Researcher: The target is a UspA-family universal stress protein from Burkholderiaceae.

Target sequence: MTAIVLAMDGSTYSRHAATWLASTTCLAQPLIVHVVHVSPILGRTGFSAVDFETENREEARVVFESARGLLEGRVSELHEHWLRGNASEEILRFATENAVDLIIVGAKGIGALRSSIIGSVVSKIAAQSTVPALIVNPNDQEG

Starting minibinder: MIDRQELVEQILKEFAKSPKENRNAQLIFKIDESDYESVIYLKDIAEDYGFDWEAVQNDDGSYSLIIRPRKLQ

Here is the predicted structure of the unmutated complex.
């Protein structure tokens, strides 16, 4: 059994990661997949909070529809989780609380571990996660 | 639950079958200081399958490890 967090933001990177997961045979069955989408929390309430919440909810719905289209019937269990907060913090908290074996991220990789670039989801996962994170990106040709 | 070292090895073995198709793949994770033997083991696995690796020791004594395909195969 392999329990997985698939972090998705609707990008071609994240859809490529989902496609790889749907077709791979290297992971021990059954595959338990938690698709996670994290929306930012807006600081000020009032004027823009309702508009951003509506847009964030629609974005999450579209992301989960895409994940379902790519993964349904191809994995043993598919669960959808809409979280709000800082992306790396929420992904790591979820992965720990659910004892997952692998985090899959469709994002640009990092060049070096000694980078002080703060704010990258991948960089923060690299610095903090004891759960392996796999970054699967399309080839440079025709993505 | 699958063992972390076994999981990493299975992933690397799969990517090694098609290195050009997976040239942008990376495996990244943190290893506790008390588990330094895992750093050595994972480094050896990465090298055996033809991957590059980087490891740095963090301020808390743990290690951050990245495994990725070698450039210019």
């Amino acid at each position: 059994m392999t329990a997985i967090v698939l972090a998705m933001d609707g990008s071609t990177y994240s859809r490529h990661a989902a496609t790889w997961l749907a077709s791979t045979t290297c992971l021990a069955q059954p595959l338990i997949v938690h698709v996670v989408h994290v929306s930012p929390i807006l600081g000020r309430t009032g004027f823009s909070a309702v508009d951003f919440e509506t847009e964030n909810r629609e974005e999450a719905r579209v992301v989960f529809e895409s994940a379902r289209g790519l993964l349904e019937g191809r994995v043993s269990e598919l669960h959808e989780h809409w979280l709000r907060g800082n992306a790396s913090e929420e992904i790591l908290r979820f992965a720990t609380e659910n004892a997952v074996d692998l985090i899959i991220v469709g994002a640009k990789g990092i060049g070096a571990l000694r980078s002080s670039i703060i704010g990258s989801v991948v960089s923060k996962i690299a610095a903090q996660s004891t759960v392996p994170a796999l970054i699967v990106n399309p080839n440079d040709q025709e993505g | 639950m699958i063992d972390r070292q076994e999981l990493v090895e299975q992933i690397l073995k799969e990517f090694a079958k098609s290195p050009k198709e997976n040239r942008n793949a990376q495996l990244i994770f943190k290893i506790d200081e008390s588990d330094y033997e895992s750093v050595i083991y994972l480094k050896d696995i990465a090298e055996d399958y033809g991957f590059d690796w980087e490891a740095v020791q963090n301020d808390d004594g743990s290690y951050s490890l990245i495994i990725r395909p070698r450039k210019l195969q």

Modeller: Every structure and binding outcome here is computed, and none is measured.

Researcher: With phenylalanine in place of the binder's Gln10, would binding suffer?

Modeller: Yes, it is predicted to suffer. Like glutamine, the ring only grazes the target's Cys26 and Ala28, adding bulk without useful packing. The binder's Arg68 also loses its hydrogen bond to target Gly111. The starting design remains the reference for the next trial.

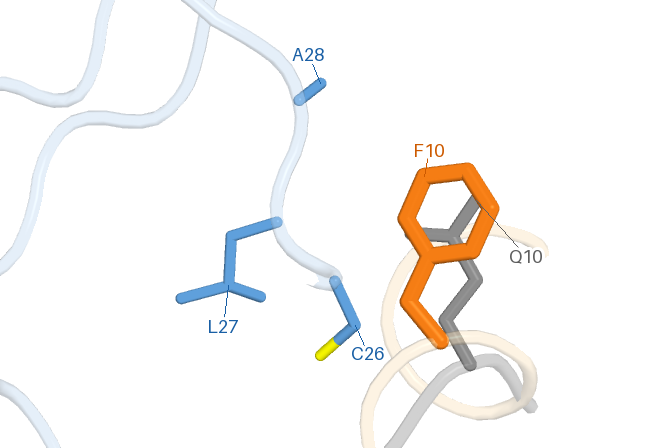
Phenylalanine (orange) in place of Gln10 (gray), beside target Cys26, Leu27 and Ala28 (blue). These views use one predicted model apiece and draw its polar contacts as dashes; the discussion ignores those that don't recur across predictions.

Researcher: Does histidine in place of Met1, with glutamate in place of Asn58, represent an improvement?

Modeller: No, predicted binding is neither better nor worse. The binder's Met1 rests against target Ala99, whereas histidine hydrogen-bonds to that backbone and to target Asp101. Glu58 turns a marginal contact into a salt bridge with target Arg114. Losses elsewhere may offset these gains, and neither swap is kept.

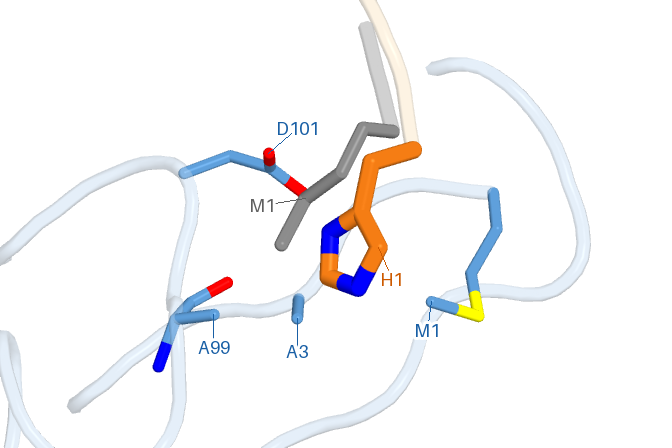
Histidine in place of Met1, near target Met1, Ala99 and Asp101.

Researcher: Can asparagine in place of Ser64 be regarded as beneficial?

Modeller: No, it is predicted to be inconsequential. Both polar side chains let this strand position hydrogen-bond to the backbone of target Ala126. Losing serine's contact with target Leu113 seems to cost little. Serine stays.

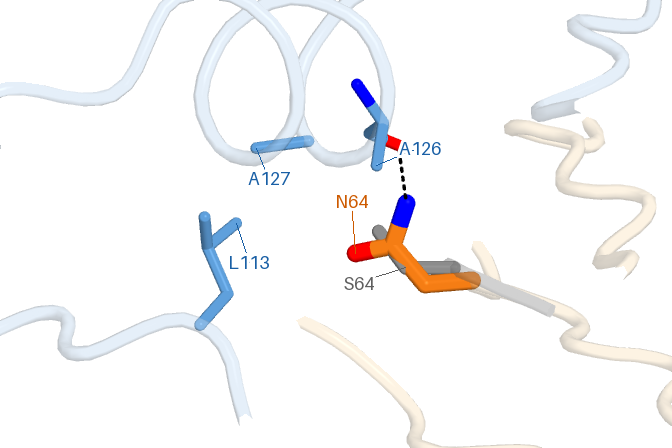
Asparagine in place of Ser64, near target Leu113, Ala126 and Ala127.

Researcher: Would binding suffer with leucine in place of Gln10 and valine in place of Ala25?

Modeller: No, it is expected to hold steady. Leucine merely brushes target Cys26, as glutamine does, and the larger valine only skims the target's Leu134 to Val136 strand. Neither greasier side chain finds firm packing, and the reference stands.

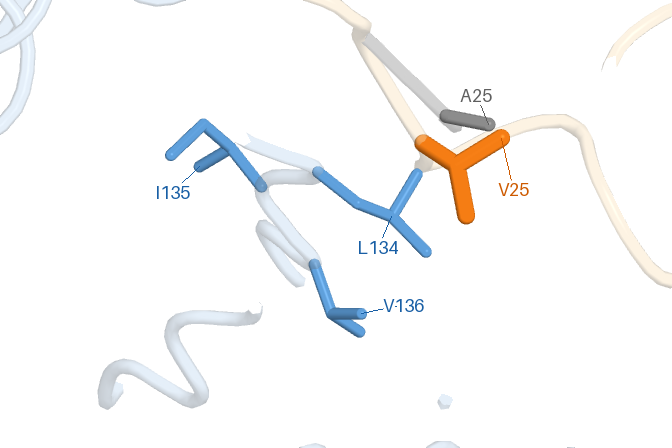
Valine in place of Ala25, beside target Leu134, Ile135 and Val136.

Researcher: Is histidine in place of Leu65 an improvement?

Modeller: No, a predicted regression. Leucine hardly reaches target Leu113, and histidine makes no lasting contact. The binder's Lys30 loses its backbone pairing with target Ser129, so a polar ring here may unsettle the binder's sheet. Leucine stays.

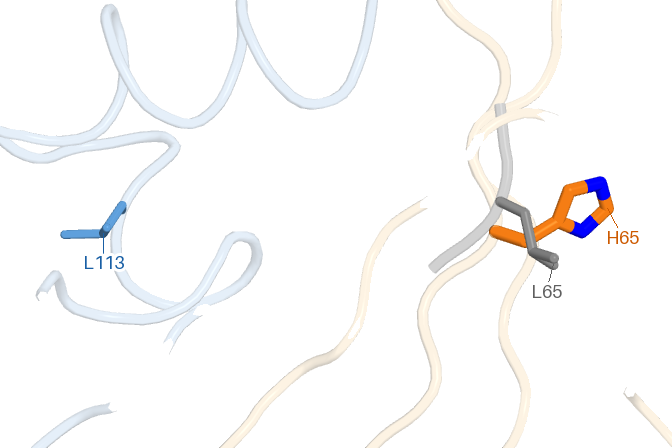
Histidine in place of Leu65, with target Leu113.

Researcher: Are leucine in place of Glu21 and glutamate in place of Asn22 beneficial?

Modeller: No, the pair is modelled as detrimental. Both original loop residues graze target Asn139. Leucine now meets target Trp20 and glutamate holds nothing, while the binder's Met1, Ile2 and Ile11 lose packing. That may outweigh the new hydrophobic contact, and both swaps are dropped.

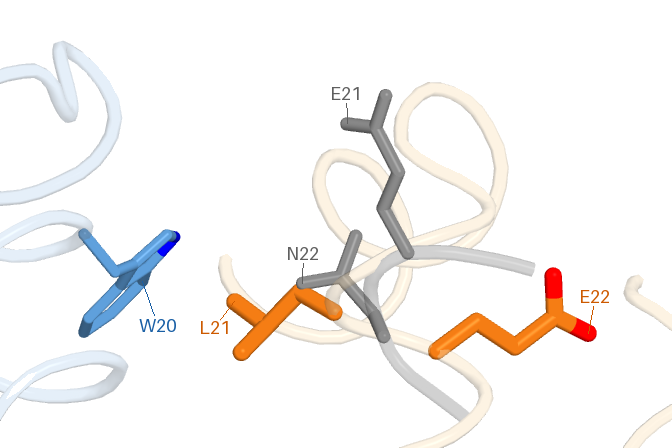
Leucine in place of Glu21 and glutamate in place of Asn22, near target Trp20, with the old binder overlaid on the new pose.

Researcher: With lysine in place of Arg4 and asparagine in place of Leu7, would binding suffer?

Modeller: Yes, the predicted loss is large. In the binder's first helix, Arg4 lies against target Pro132, and Leu7 against target Asp101 and Leu102. Both replacements keep only glancing contact. Polar asparagine is probably a poor cover for Leu102, though either swap could contribute. Neither is kept.

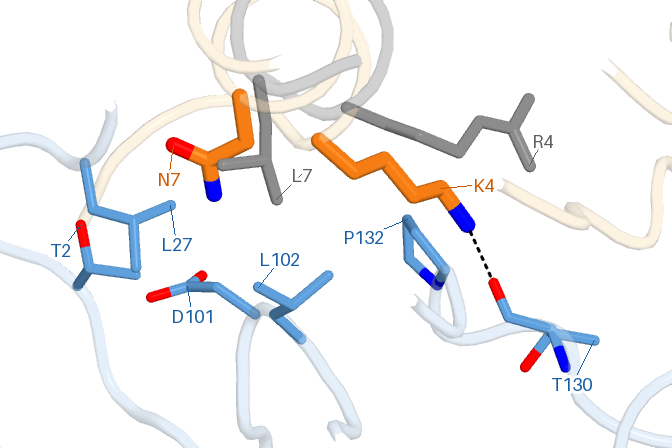
Lysine in place of Arg4 and asparagine in place of Leu7, near target Asp101, Leu102 and Pro132.

Researcher: Does histidine in place of Met1, with leucine in place of Ile45, improve binding?

Modeller: Yes, a predicted improvement, and this becomes the reference. Histidine again hydrogen-bonds to target Ala99 and Asp101, where methionine offers only packing. Position 45, in the second helix, has no stable target contact with either residue. Since histidine's earlier pairing is neutral, neither swap can take sole credit.

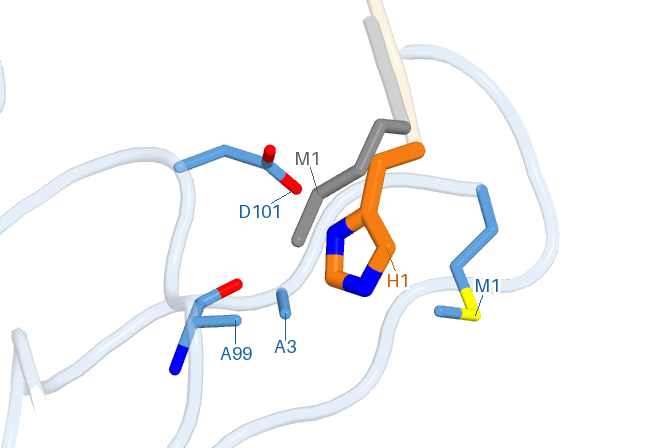
Histidine in place of Met1, beside target Met1, Ala3, Ala99 and Asp101.

Researcher: Can tyrosine in place of Ile2, with proline in place of Asn22, be considered beneficial?

Modeller: No, it is predicted to be detrimental. Ile2 pairs with the backbone of target Met1 and nestles against target Thr2 and Asp101, and tyrosine loses all of this. Proline cannot reproduce Asn22's hydrogen bond to target Trp20. The reference stands.

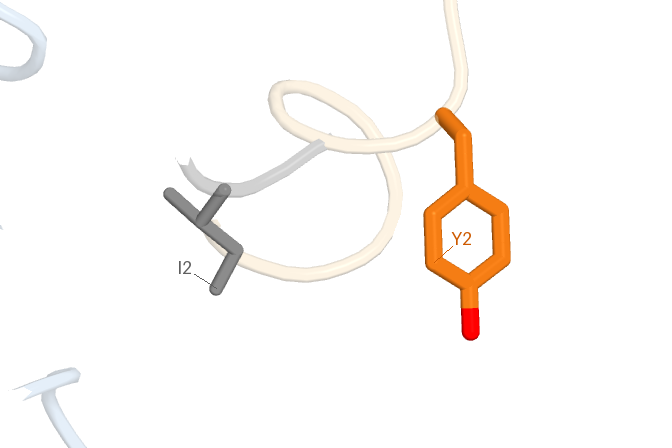
Tyrosine in place of Ile2, with the old binder overlaid on the new pose and no target residue close enough to draw.

Researcher: Would glycine in place of His1 and phenylalanine in place of Glu14 harm binding?

Modeller: Yes, binding is expected to suffer. Glycine gives up histidine's packing and hydrogen bonds. Phenylalanine preserves Glu14's contacts with target Trp20, Thr24 and Cys26, but its ring cannot hydrogen-bond to the backbone of target Thr25 and Cys26. Both swaps remove polar anchors, and neither is kept.

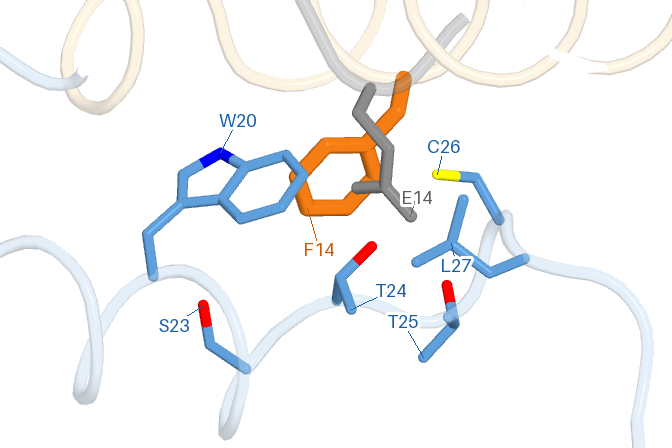
Phenylalanine in place of Glu14, near target Trp20, Thr24, Thr25 and Cys26.

Researcher: Is tyrosine in place of Glu14, with isoleucine in place of Lys30, an improvement?

Modeller: No, a large predicted regression. Tyrosine trades glutamate's hydrogen bonds for one to the backbone of target Ser23. Isoleucine leans on target Ala127 and Ser129 but loses Lys30's backbone pairing with Ser129. The new contacts apparently cannot replace the old, so both swaps go.

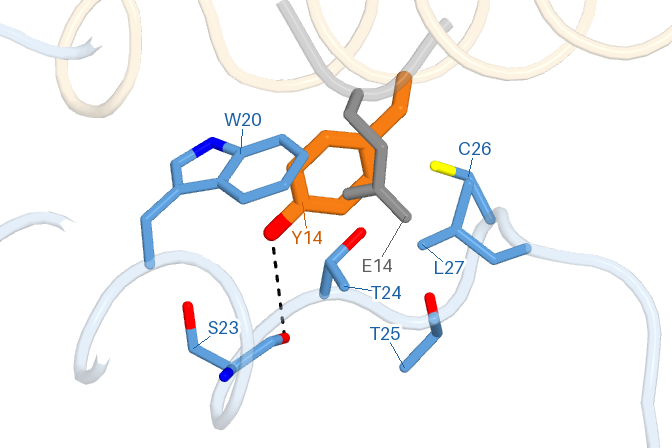
Tyrosine in place of Glu14, near target Trp20, Ser23, Thr25 and Cys26.

Researcher: Are valine in place of Ile11 and glutamine in place of Asn22 beneficial?

Modeller: No, they are inconsequential in the predictions. The shorter valine loosens Ile11's hold on target Leu102 and Leu134, and glutamine loses the bond to target Trp20. New backbone pairing between binder Asn24 and target Asn137 may help compensate. The reference is unchanged.

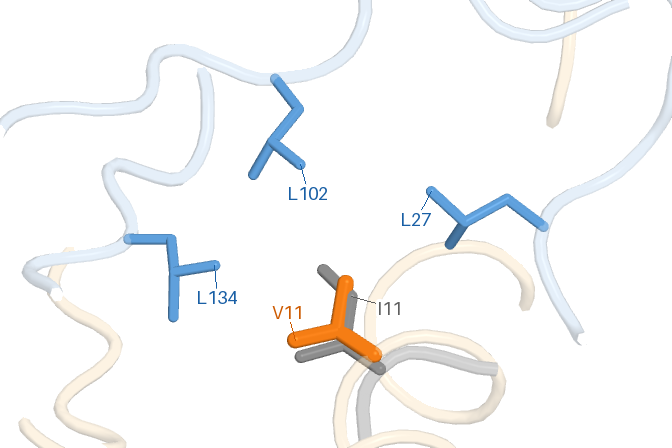
Valine in place of Ile11, facing target Leu27, Leu102 and Leu134.

Researcher: With glycine in place of both His1 and Asn24, would binding suffer?

Modeller: Yes, according to the predictions. Gly24 gains a backbone hydrogen bond to target Asn137, where asparagine makes only light contact. Gly1 again forfeits the bonds to target Ala99 and Asp101, a plausible cost, though not an isolated one. Both swaps are dropped.

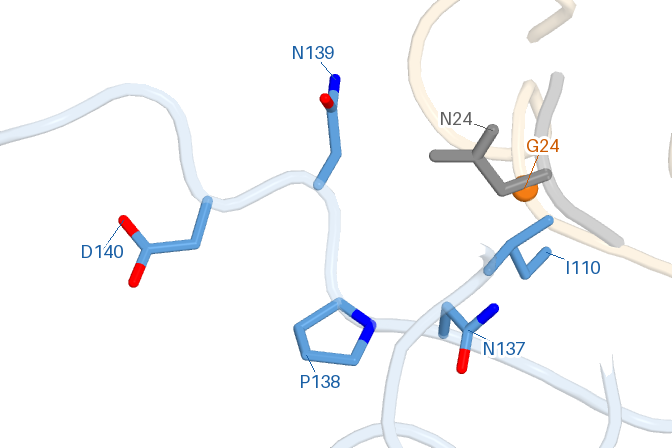
Glycine in place of Asn24, beside target Asn137 to Asp140.

Researcher: Does serine in place of Leu7, with arginine in place of Lys20, represent an improvement?

Modeller: No, predicted binding is far worse. Small, polar serine loses target Leu102, and the binder's His1 loses contacts too. Arginine gives up only a faint touch on target Asn139. With the asparagine trial, this suggests position 7 needs hydrophobic bulk. The reference stands.

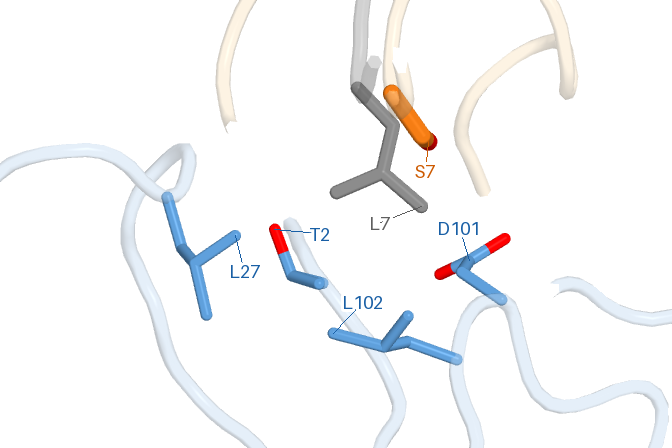
Serine in place of Leu7, near target Leu27, Asp101 and Leu102.

Researcher: Can serine in place of Ile2, with tyrosine in place of Asn24, be regarded as beneficial?

Modeller: No, it is computed to be detrimental. Tyr24 settles along the target's tail, with hydrogen bonds to Asn137 and Asp140 where asparagine only brushes past. But serine loses Ile2's contacts, and binder His1 loses its hydrogen bonds. The tail may not repay that loss, and neither swap is kept.

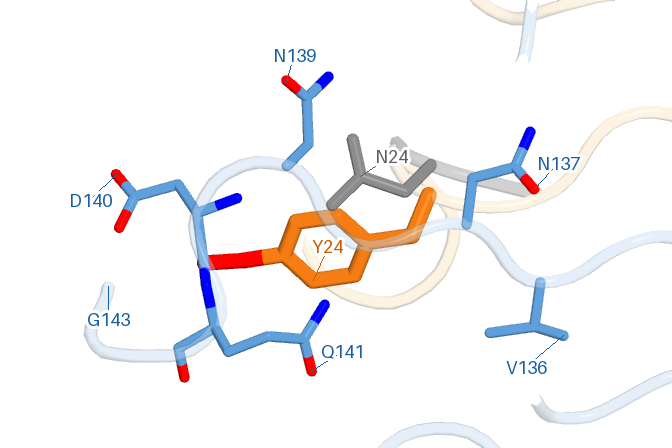
Tyrosine in place of Asn24, near target Asn137, Asp140 and Gln141, with the old binder overlaid on the new pose.

Researcher: Would binding suffer with tyrosine in place of both Arg4 and Asn24?

Modeller: Yes, it is predicted to suffer. Tyr4 keeps arginine's contact with target Pro132, and Tyr24 again engages the tail, bonding to target Asn137 and Gln141. The binder's first residues lose some grip, but the contacts do not single out a cause. The reference stays.

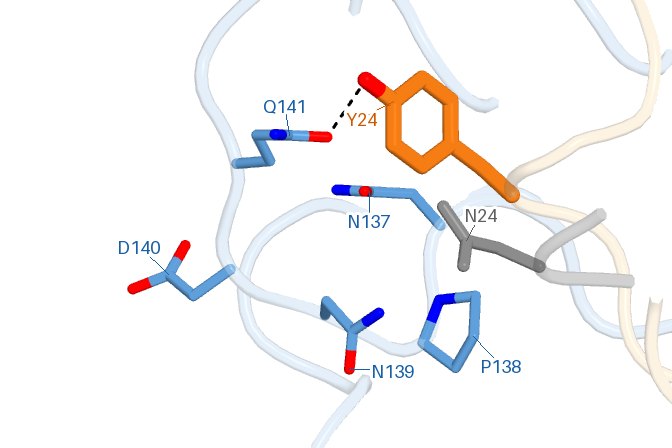
Tyrosine in place of Asn24, beside target Asn137, Pro138 and Gln141.

Researcher: Is aspartate in place of Glu14, with asparagine in place of Lys17, an improvement?

Modeller: No, a predicted regression. Aspartate keeps the charge but hydrogen-bonds to target Trp20 instead of the Thr25 and Cys26 backbone. Asparagine loses Lys17's bond to target Thr25. Both seem too short to reach that loop from the helix, and both are dropped.

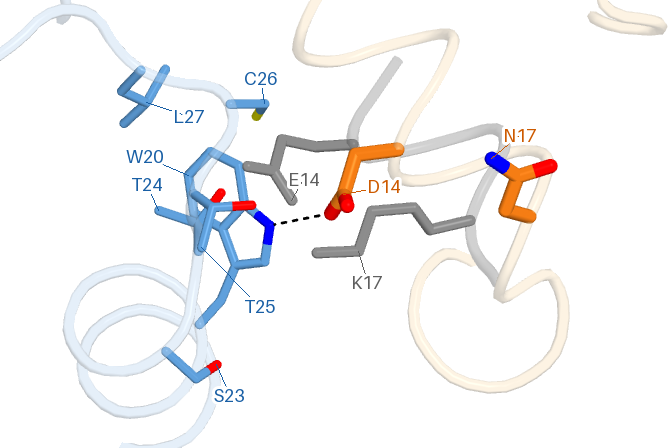
Aspartate in place of Glu14 and asparagine in place of Lys17, near target Trp20, Thr25 and Cys26.

Researcher: Can methionine in place of Arg4 be considered beneficial?

Modeller: Yes, it is predicted to be beneficial and becomes the reference. Both residues lie against target Pro132, and a flexible, uncharged chain plausibly suits that nonpolar ring better. Further off, the binder's Glu54 and Val56 gain packing against target Leu113.

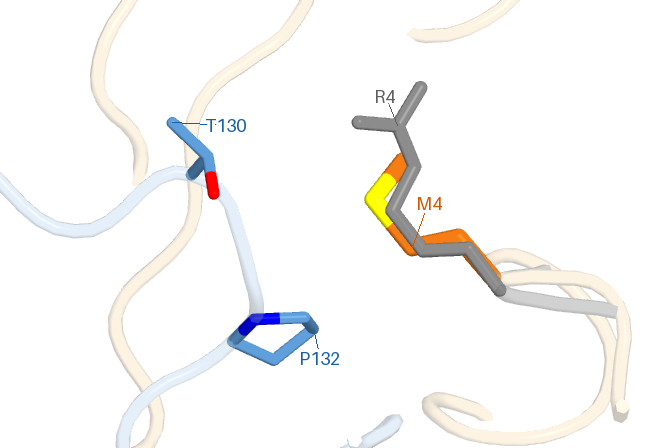
Methionine in place of Arg4, near target Thr130 and Pro132.

Researcher: With valine in place of Ala55 and glutamine in place of Arg68, would binding suffer?

Modeller: No, it is actually predicted to improve, and both swaps are kept. Valine loses alanine's faint contact with target Leu113, and glutamine loses arginine's hydrogen bond to target Gly111, so the contacts do not explain the gain. Valine's preference for strands might steady the binder's sheet.

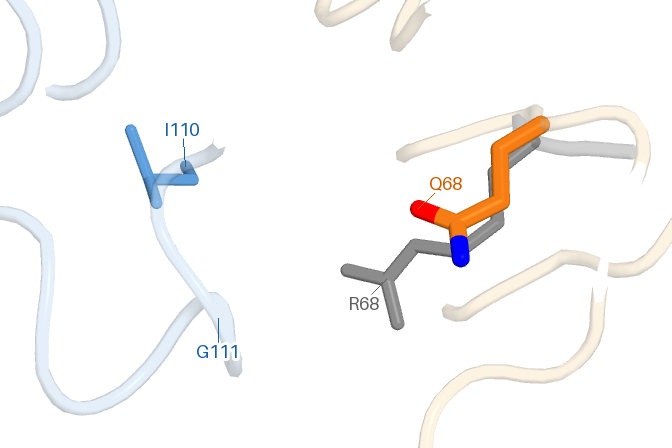
Glutamine in place of Arg68, near target Ile110 and Gly111.

Researcher: Which design is best overall?

Modeller: This last one, carrying His1, Met4, Leu45, Val55 and Gln68. It is predicted to bind far better than the start, with a confidently modelled interface.

Final sequence: HIDMQELVEQILKEFAKSPKENRNAQLIFKIDESDYESVIYLKDLAEDYGFDWEVVQNDDGSYSLIIQPRKLQ

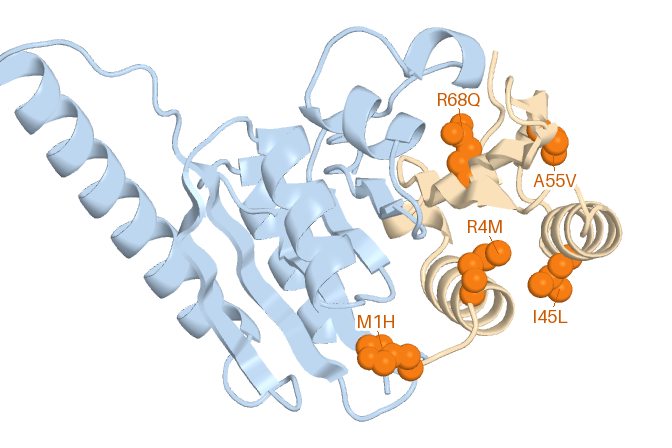
The final complex, with the target pale blue, the binder pale orange and the changed side chains as orange spheres.

Researcher: What does this target want from a binder?

Modeller: The predictions favor a binder strand, Gln26 to Phe29, lying along the target's Pro132 to Ile135, with backbone pairing from Gln26 and Ile28. The binder's Ile28, Val56 and Ile66 cover the hydrophobic patch of target Ile110 and Leu113. These positions go unvaried, so their role is inferred from structure.

On the binder's first helix, the predictions favor methionine at 4 against target Pro132 and hydrophobic residues at 7, 11 and 15 against target Leu102 and Leu134. Long polar Glu14 and Lys17 reach the target's Thr25 loop, while His1 and Ile2 hold the region around target Asp101.

They disfavor phenylalanine at binder position 10 and histidine at 65. Paired swaps also argue against small polar residues at 7, aromatic or shorter ones at 14, glycine at 1, and tyrosine or serine at 2. Extra contacts with the target's tail bring no predicted gain in these pairings.